User: The target is the bacterial LPS-assembly lipoprotein LptE.

Target sequence: MKKALLTLTLLMLTSCGFHPVYGVNRYTQTGVEQYLEQIHIGNIKDQEGQFLRNELIDRFYRNNRPQNPQYTLSIDEINESQTSIDITEDADATRGQLKMNVRFILSDNSSKTELLSRELTSIASYNILTSEFTNRVSEQNARENLIRDIARQIELNIALYFKKNNS

Starting binder: DYEFRKKIRRELFKEFFDYAKDYISEKEFKKLFENFFSQFDSNDYDDDEEYDYLAMDQAYLFQKYLDLIIESKKKKKKKKNQ

Co-folded model of the target and the binder:
């Protein structure tokens, strides 16, 4: 009977579907925008880091930038790598792959405590073309899309944190 | 809840592998799946609802990536059959 009970417990968890609508509706209904506007976004190293910081500013500061921010978002240098994967059985590499890994920490400025720490990963592919110039453009487009996705994931993680802690 | 997270992870793996298995080997699929989902192993999550939302958000990105790979492999199969 113990194995049957454990199996029943696992089956109870199967009712969770693949429905991002739950999260999106809850995110938009929580009113966390006031907390996002109180986050100081630290400098991020390199040109890619500046692009990420600008994306976060656009997402967080709809009306005002904070004069006395209550929180600090610290973001490490973006770690870019090519994922070594042979996804196809053919040796014909028609697509490139870029991977970005980013760690962030959200801190409370008054208590000086860490509130949230997460590592995020995003992966994009791009077409490998015969022109070296076109390949550089495709790669840069993929890189920018990864940064926009990382910014979106950071916003989502922080919004869900404030939703939980702001009943 | 650790058991909730394990269940979501197994369900995602099964669903996506069933979707991709005709085009990607299980060995290569595992590598790709871990690239997208291993971040959830190194992070702390206090709330099953939070975890569920974040995992589904990443699953959406993974599906889009798989669609590109599968479409590319479909084109190669057509070329070999012609």
């Amino acid at each position: 009977m113990k194995k049957a009970l454990l199996t029943l417990t696992l089956l109870m968890l199967t009712s969770c579907g693949f429905h991002p609508v739950y999260g999106v509706n809850r995110y938009t209904q929580t009113g966390v925008e006031q907390y996002l506007e109180q986050i100081h976004i630290g400098n991020i190293k390199d040109q890619e880091g500046q692009f990420l910081r600008n994306e976060l500013i656009d997402r967080f500061y709809r009306n005002n930038r904070p004069q006395n921010p209550q929180y600090t978002l610290s973001i490490d240098e973006i770690n870019e790598s090519q994922t070594s994967i042979d996804i196809t059985e053919d040796a014909d590499a028609t697509r490139g792959q870029l991977k970005m890994n980013v760690r962030f920490i959200l801190s409370d400025n008054s208590s000086k405590t860490e509130l949230l720490s997460r590592e995020l990963t995003s992966i994009a592919s791009y077409n490998i073309l015969t022109s070296e110039f076109t390949n550089r453009v495709s790669e840069q487009n993929a890189r920018e899309n990864l940064i926009r996705d990382i910014a979106r994931q950071i916003e989502l993680n922080i919004a869900l944190y404030f939703k939980k802690n702001n009943s | 809840d650790y058991e909730f997270r394990k269940k979501i992870r197994r369900e995602l793996f099964k669903e996506f592998f069933d979707y991709a298995k005709d085009y990607i080997s299980e060995k290569e699929f595992k590598k790709l799946f871990e690239n997208f989902f291993s971040q959830f192993d190194s992070n702390d999550y206090d709330d099953d609802e939070e975890y569920d939302y974040l995992a589904m958000d990443q699953a959406y990105l993974f599906q889009k990536y798989l669609d590109l790979i599968i479409e590319s492999k479909k084109k190669k199969k057509k070329k070999k059959n012609q």

Expert: Every structure and binding outcome here is predicted by a model, not measured.

User: What does D67S do to the binder in the first round?

Expert: It leaves the prediction about level, so the starting design stays the running best. Neither aspartate nor serine keeps a lasting contact with the target, though the binder shifts and its N35 trades packing on target I123 for a hydrogen bond to target K99.

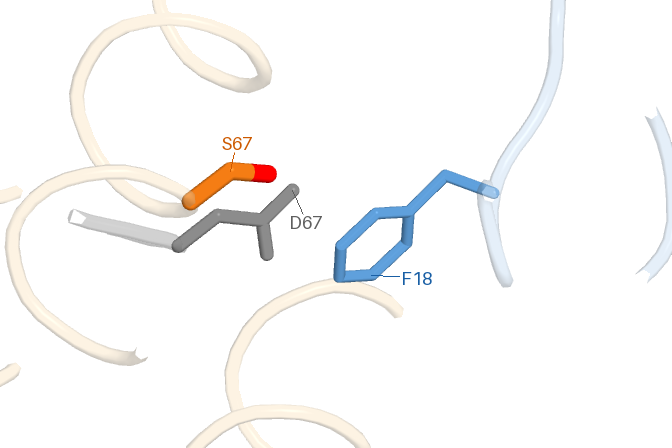
D67S near target F18, with the old side chain gray, the new one orange and target residues blue. Throughout, dashed lines are the polar contacts of just the one model drawn; the text goes by what most predictions agree on, which may be fewer bonds.

User: And D46W with K73M and K76S?

Expert: That set comes out far behind. W46 lies against target R118 but gives up the salt bridge to target K164. M73 and S76 lose the lysines' hydrogen bonds to the backbone of target I87 and D92, and the binder's N43 and D44 let go of target R118 and E119. These polar losses probably matter, but no single mutation can be blamed.

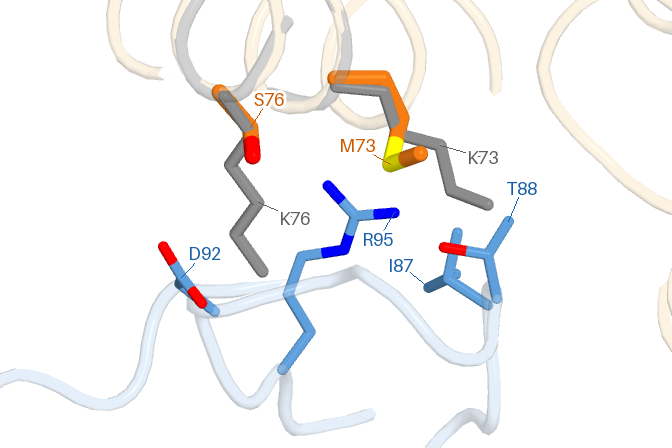
K76S and K73M near target I87, T88, D92 and R95, with the old binder laid onto the new pose.

User: What about L61Q, D67S and S72A?

Expert: This design is more likely to bind, by the model, and becomes the running best with all three mutations. L61 packed against target D149, whereas Q61 lightly meets target D149 and R152, charged neighbors that may suit an amide better. A72 grazes target R95, S67 stays free, and the binder's N35 and S38 gain hydrogen bonds to target K99 and T121.

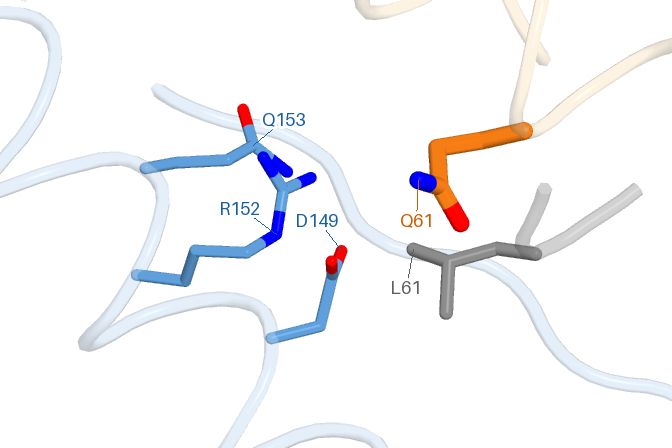
L61Q beside target D149, R152 and Q153.

User: How do N35V, F36Y and E49P fare?

Expert: They are computed to be strongly unfavorable, and the model cannot place the binder reliably. Valine cannot make N35's hydrogen bonds to target Q97 and K99, tyrosine adds a hydroxyl where F36 met target I123, and proline may disturb the binder's third helix. Any of these could contribute.

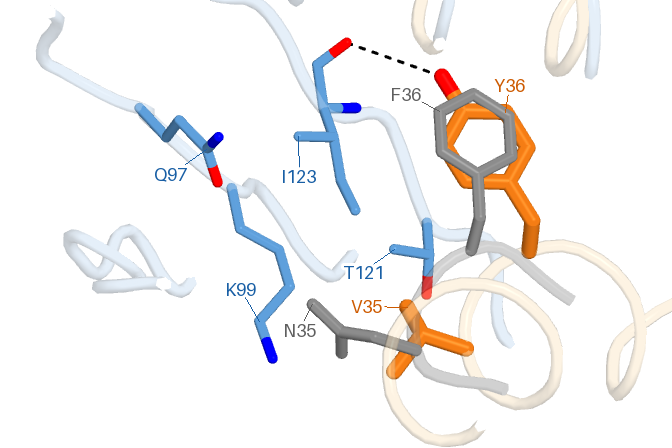
N35V and F36Y with target Q97, K99, T121 and I123.

User: And N35Q, N43Q and E50S?

Expert: The variant falls far behind the running best. Q43 preserves the loop's contacts, and Q35 still bonds to target Q97, though not to K99. S50, short and neutral, forfeits salt bridges to target R118 and K164, a plausible cost beside such basic residues.

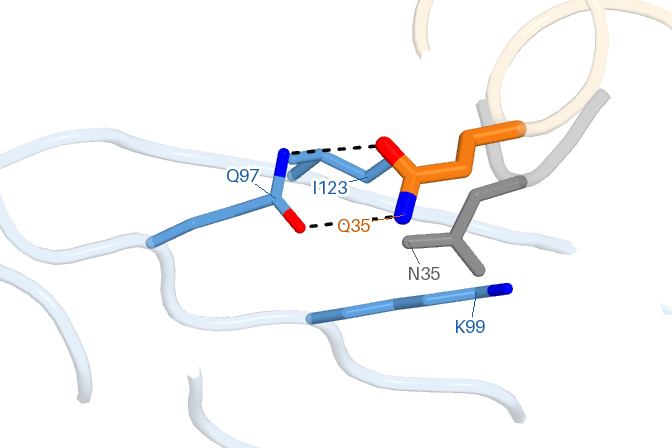
N35Q near target Q97, K99 and I123.

User: What does Y60M do alone?

Expert: It makes binding less likely, by the model. The tyrosine, in the binder's third helix, rested against target F18, while methionine only brushes target Y22. Losing that packing may be the cause, although the binder's S38 and K73 also lose hydrogen bonds.

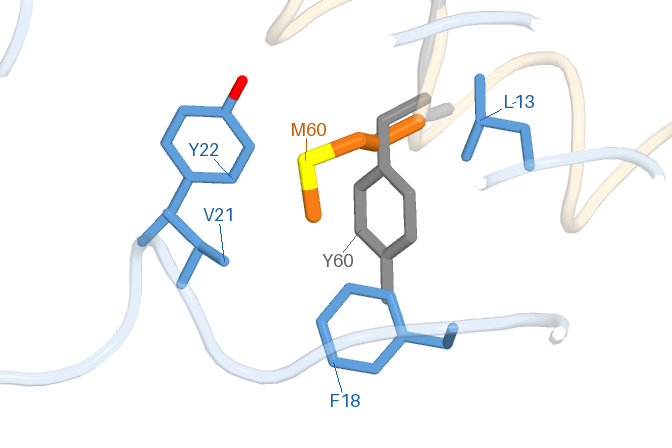
Y60M among target L13, F18, V21 and Y22.

User: What about E11V, L12M and F16Y in the first helix?

Expert: They come out behind. Y16 packs against target L13, but V11 and M12 find no stable partner. The original residues made little contact either, so the cost may lie in the binder's second helix, where S38 and Q39 lose hydrogen bonds to target T121 and Q153.

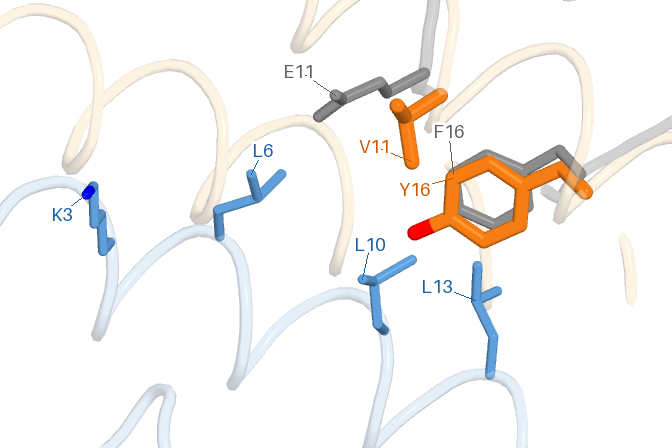
E11V and F16Y near target K3, L6, L10 and L13.

User: And N35Q with Q63V and Y65T?

Expert: The combination is computed to be unfavorable. Y65 lay across target I123, A124 and S125 and hydrogen-bonded to target Q97, while the much smaller threonine hardly reaches that strand. Q35 retains only its bond to target Q97, and V63 has no regular partner. Thinner coverage of the strands is a likely explanation.

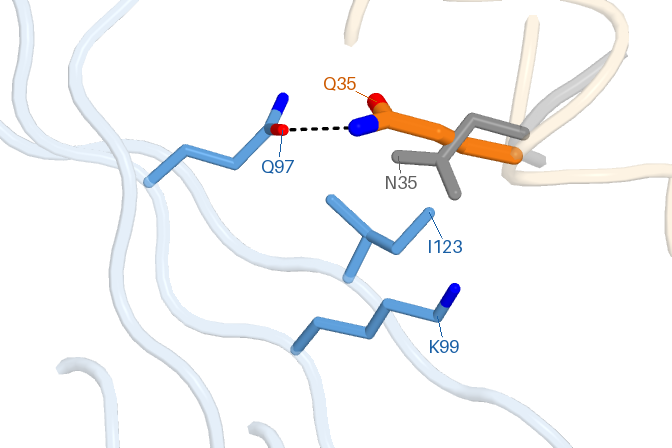
N35Q alongside target Q97, K99 and I123.

User: How does a round with E15M, N43S and L54I go?

Expert: Binding is far less likely, by the model, which finds no trustworthy pose. L54 nestled against target L156, N157 and L160, and isoleucine, branching nearer the backbone, may fit there poorly. Serine may also be too short for N43's bond to the target E119 backbone. E15 only skimmed target L10.

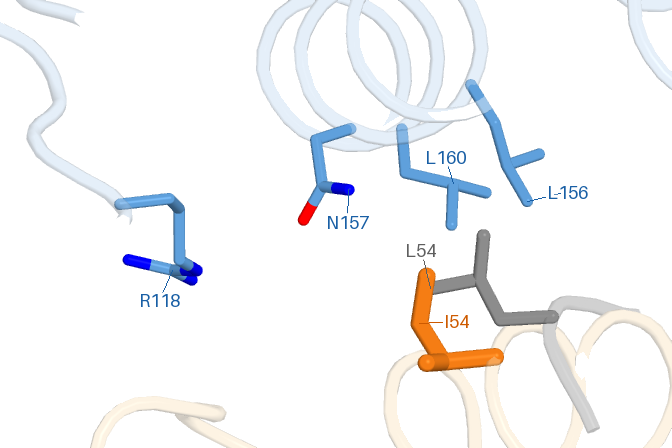
L54I with target R118, L156, N157 and L160.

User: What happens with N35E, Y60E and Q63K?

Expert: They come out ahead in the prediction and all join the running best. E35 keeps the hydrogen bond to target Q97, E60 still packs against target F18, and K63 now does too, presumably through the hydrocarbon part of its chain. Other contacts disappear, including position 35's bond to target K99, so the gain is only partly explained.

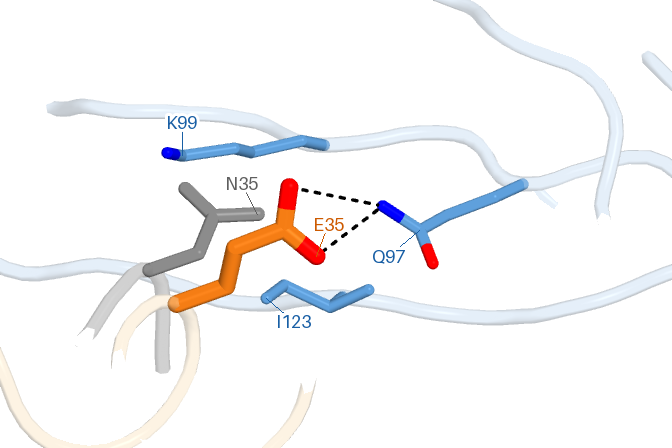
N35E near target Q97, K99 and I123.

User: And L32Q, Y53P and E60R?

Expert: These are computed to be highly unfavorable, with no dependable pose. Y53 packed against target L160 from the binder's third helix, and proline both removes the ring and tends to break helices. It is a natural suspect, but E60R also reverses a charge beside target F18, and L32Q makes a site near target Q97 polar.

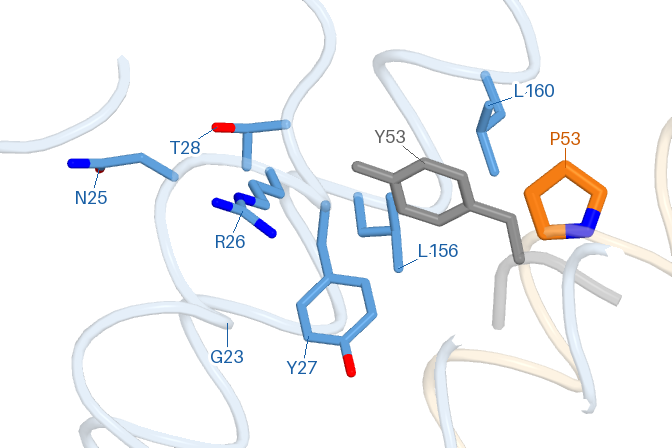
Y53P with target G23, N25, R26, Y27, T28, L156 and L160.

User: What about F16V, D57E and Q61N?

Expert: This variant lands behind the running best. E57 keeps the salt bridge to target R152, and N61 adds a hydrogen bond to target D149. However, V16 loses the phenylalanine's contact with target F18, and the binder's E35 loses its bond to target Q97, which may outweigh the addition.

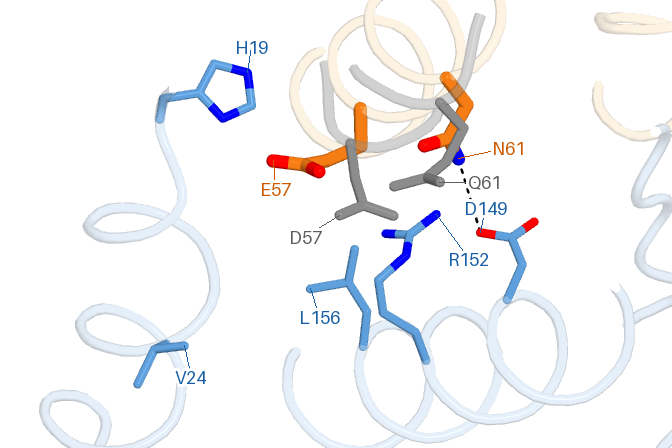
D57E and Q61N near target H19, V24, D149, R152 and L156.

User: What does N43M do by itself?

Expert: It puts the design far behind. Methionine still lies against target R118 and E119, but the hydrogen bond to the E119 backbone goes, as does the bond from the binder's D44 backbone to target R118. This suggests the loop needs a polar side chain to hold it on the strand.

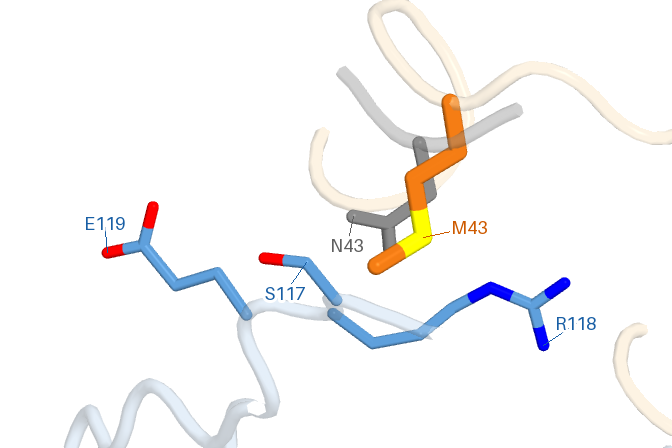
N43M beside target S117, R118 and E119.

User: And Y45G, in the same loop?

Expert: By the model, the design is much less likely to bind, and its placement becomes uncertain. Y45 packed against target R118, and aromatic rings pair well with arginine's flat end group. Glycine removes that surface and probably loosens the loop.

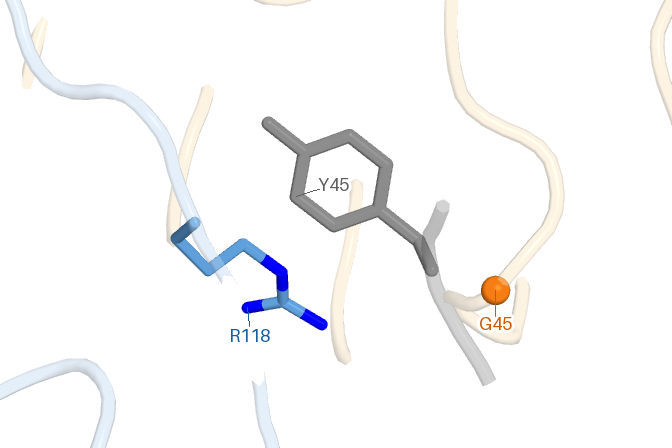
Y45G near target R118, with the variant laid onto the earlier design's pose.

User: How about D52E?

Expert: It is computed to be favorable and enters the running best. D52, in the binder's third helix, had no lasting contact, whereas E52 packs against target L5. The charge is unchanged, so the extra methylene's reach is the likely benefit.

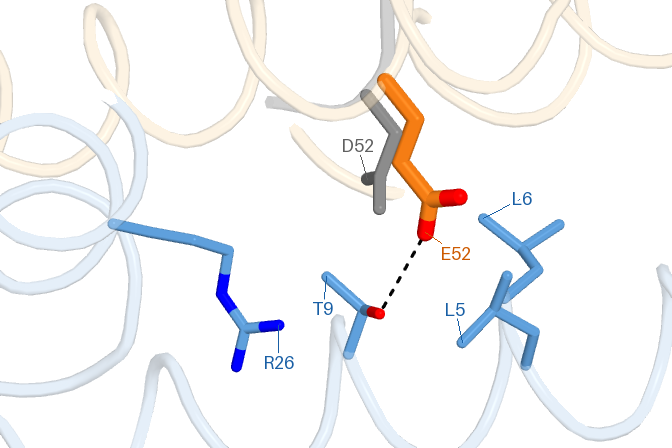
D52E near target L5, L6, T9 and R26.

User: And L12V, L32Y and E34K?

Expert: The prediction is essentially unchanged, and they are not kept. V12 loses the leucine's packing on target L10, Y32 just grazes target I85 and Q97, and position 34 stays out of contact. Elsewhere, the binder's K76 gains a hydrogen bond and its Q39 loses one, so the effects may cancel.

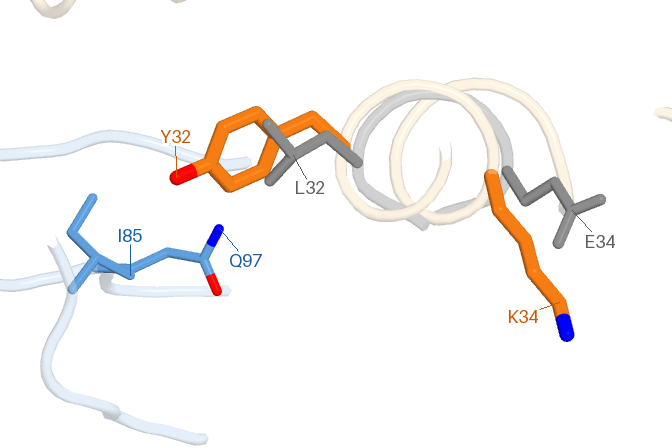
L32Y and E34K with target I85 and Q97.

User: What does N43M do now that E52 is present?

Expert: It again comes out far behind. Packing against target R118 survives, but the hydrogen bond to the target E119 backbone vanishes, along with the binder's D44 backbone bond to target R118. The repeat supports the idea that packing cannot replace these bonds.

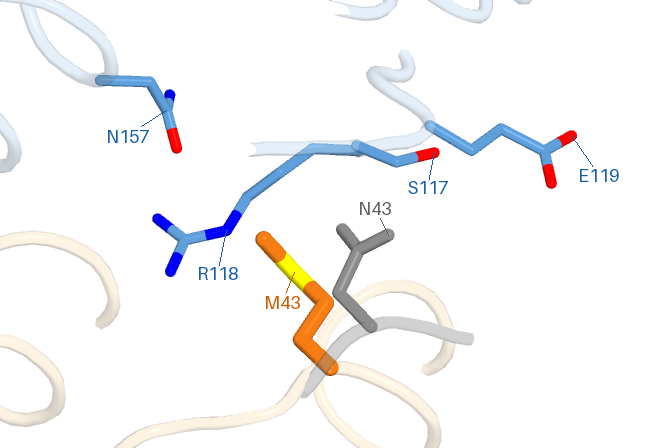
N43M with target S117, R118, E119 and N157.

User: Which design is best overall?

Expert: The one carrying N35E, D52E, Y60E, L61Q, Q63K, D67S and S72A. By the model, it is far more likely to bind than the start, and its interface is predicted with confidence.

Final binder: DYEFRKKIRRELFKEFFDYAKDYISEKEFKKLFEEFFSQFDSNDYDDDEEYEYLAMDQAEQFKKYLSLIIEAKKKKKKKKNQ

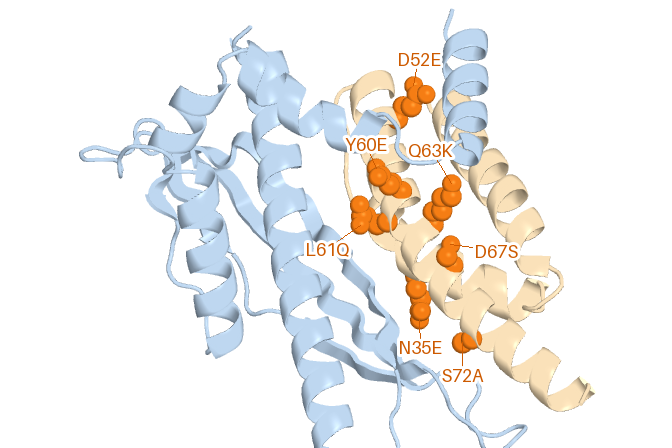
The whole final complex, with the target pale blue, the binder pale orange and side chains that differ from the start as orange spheres.

User: What does this target want from a binder?

Expert: The predictions favor a binder loop fastened to target R118 and E119, with a hydrogen-bonding amide at 43 and an aromatic ring at 45. Single mutations support both, along with a glutamate at 52 that reaches target L5, and they argue against methionine at 60.

Other preferences rest on modelled contacts and grouped mutations. The binder's acidic D47, E50 and D57 pair with target K164, R118 and R152. Its Y53 and L54 supply hydrophobic packing around target L156, its F36 and Y65 lay rings against target I123, and its polar Q61 sits by target R152.

The predictions favor leaving the loop's hydrogen bonds and ring intact. Less certainly, they favor avoiding proline in the third helix, small side chains at 50 and 65, and isoleucine at 54.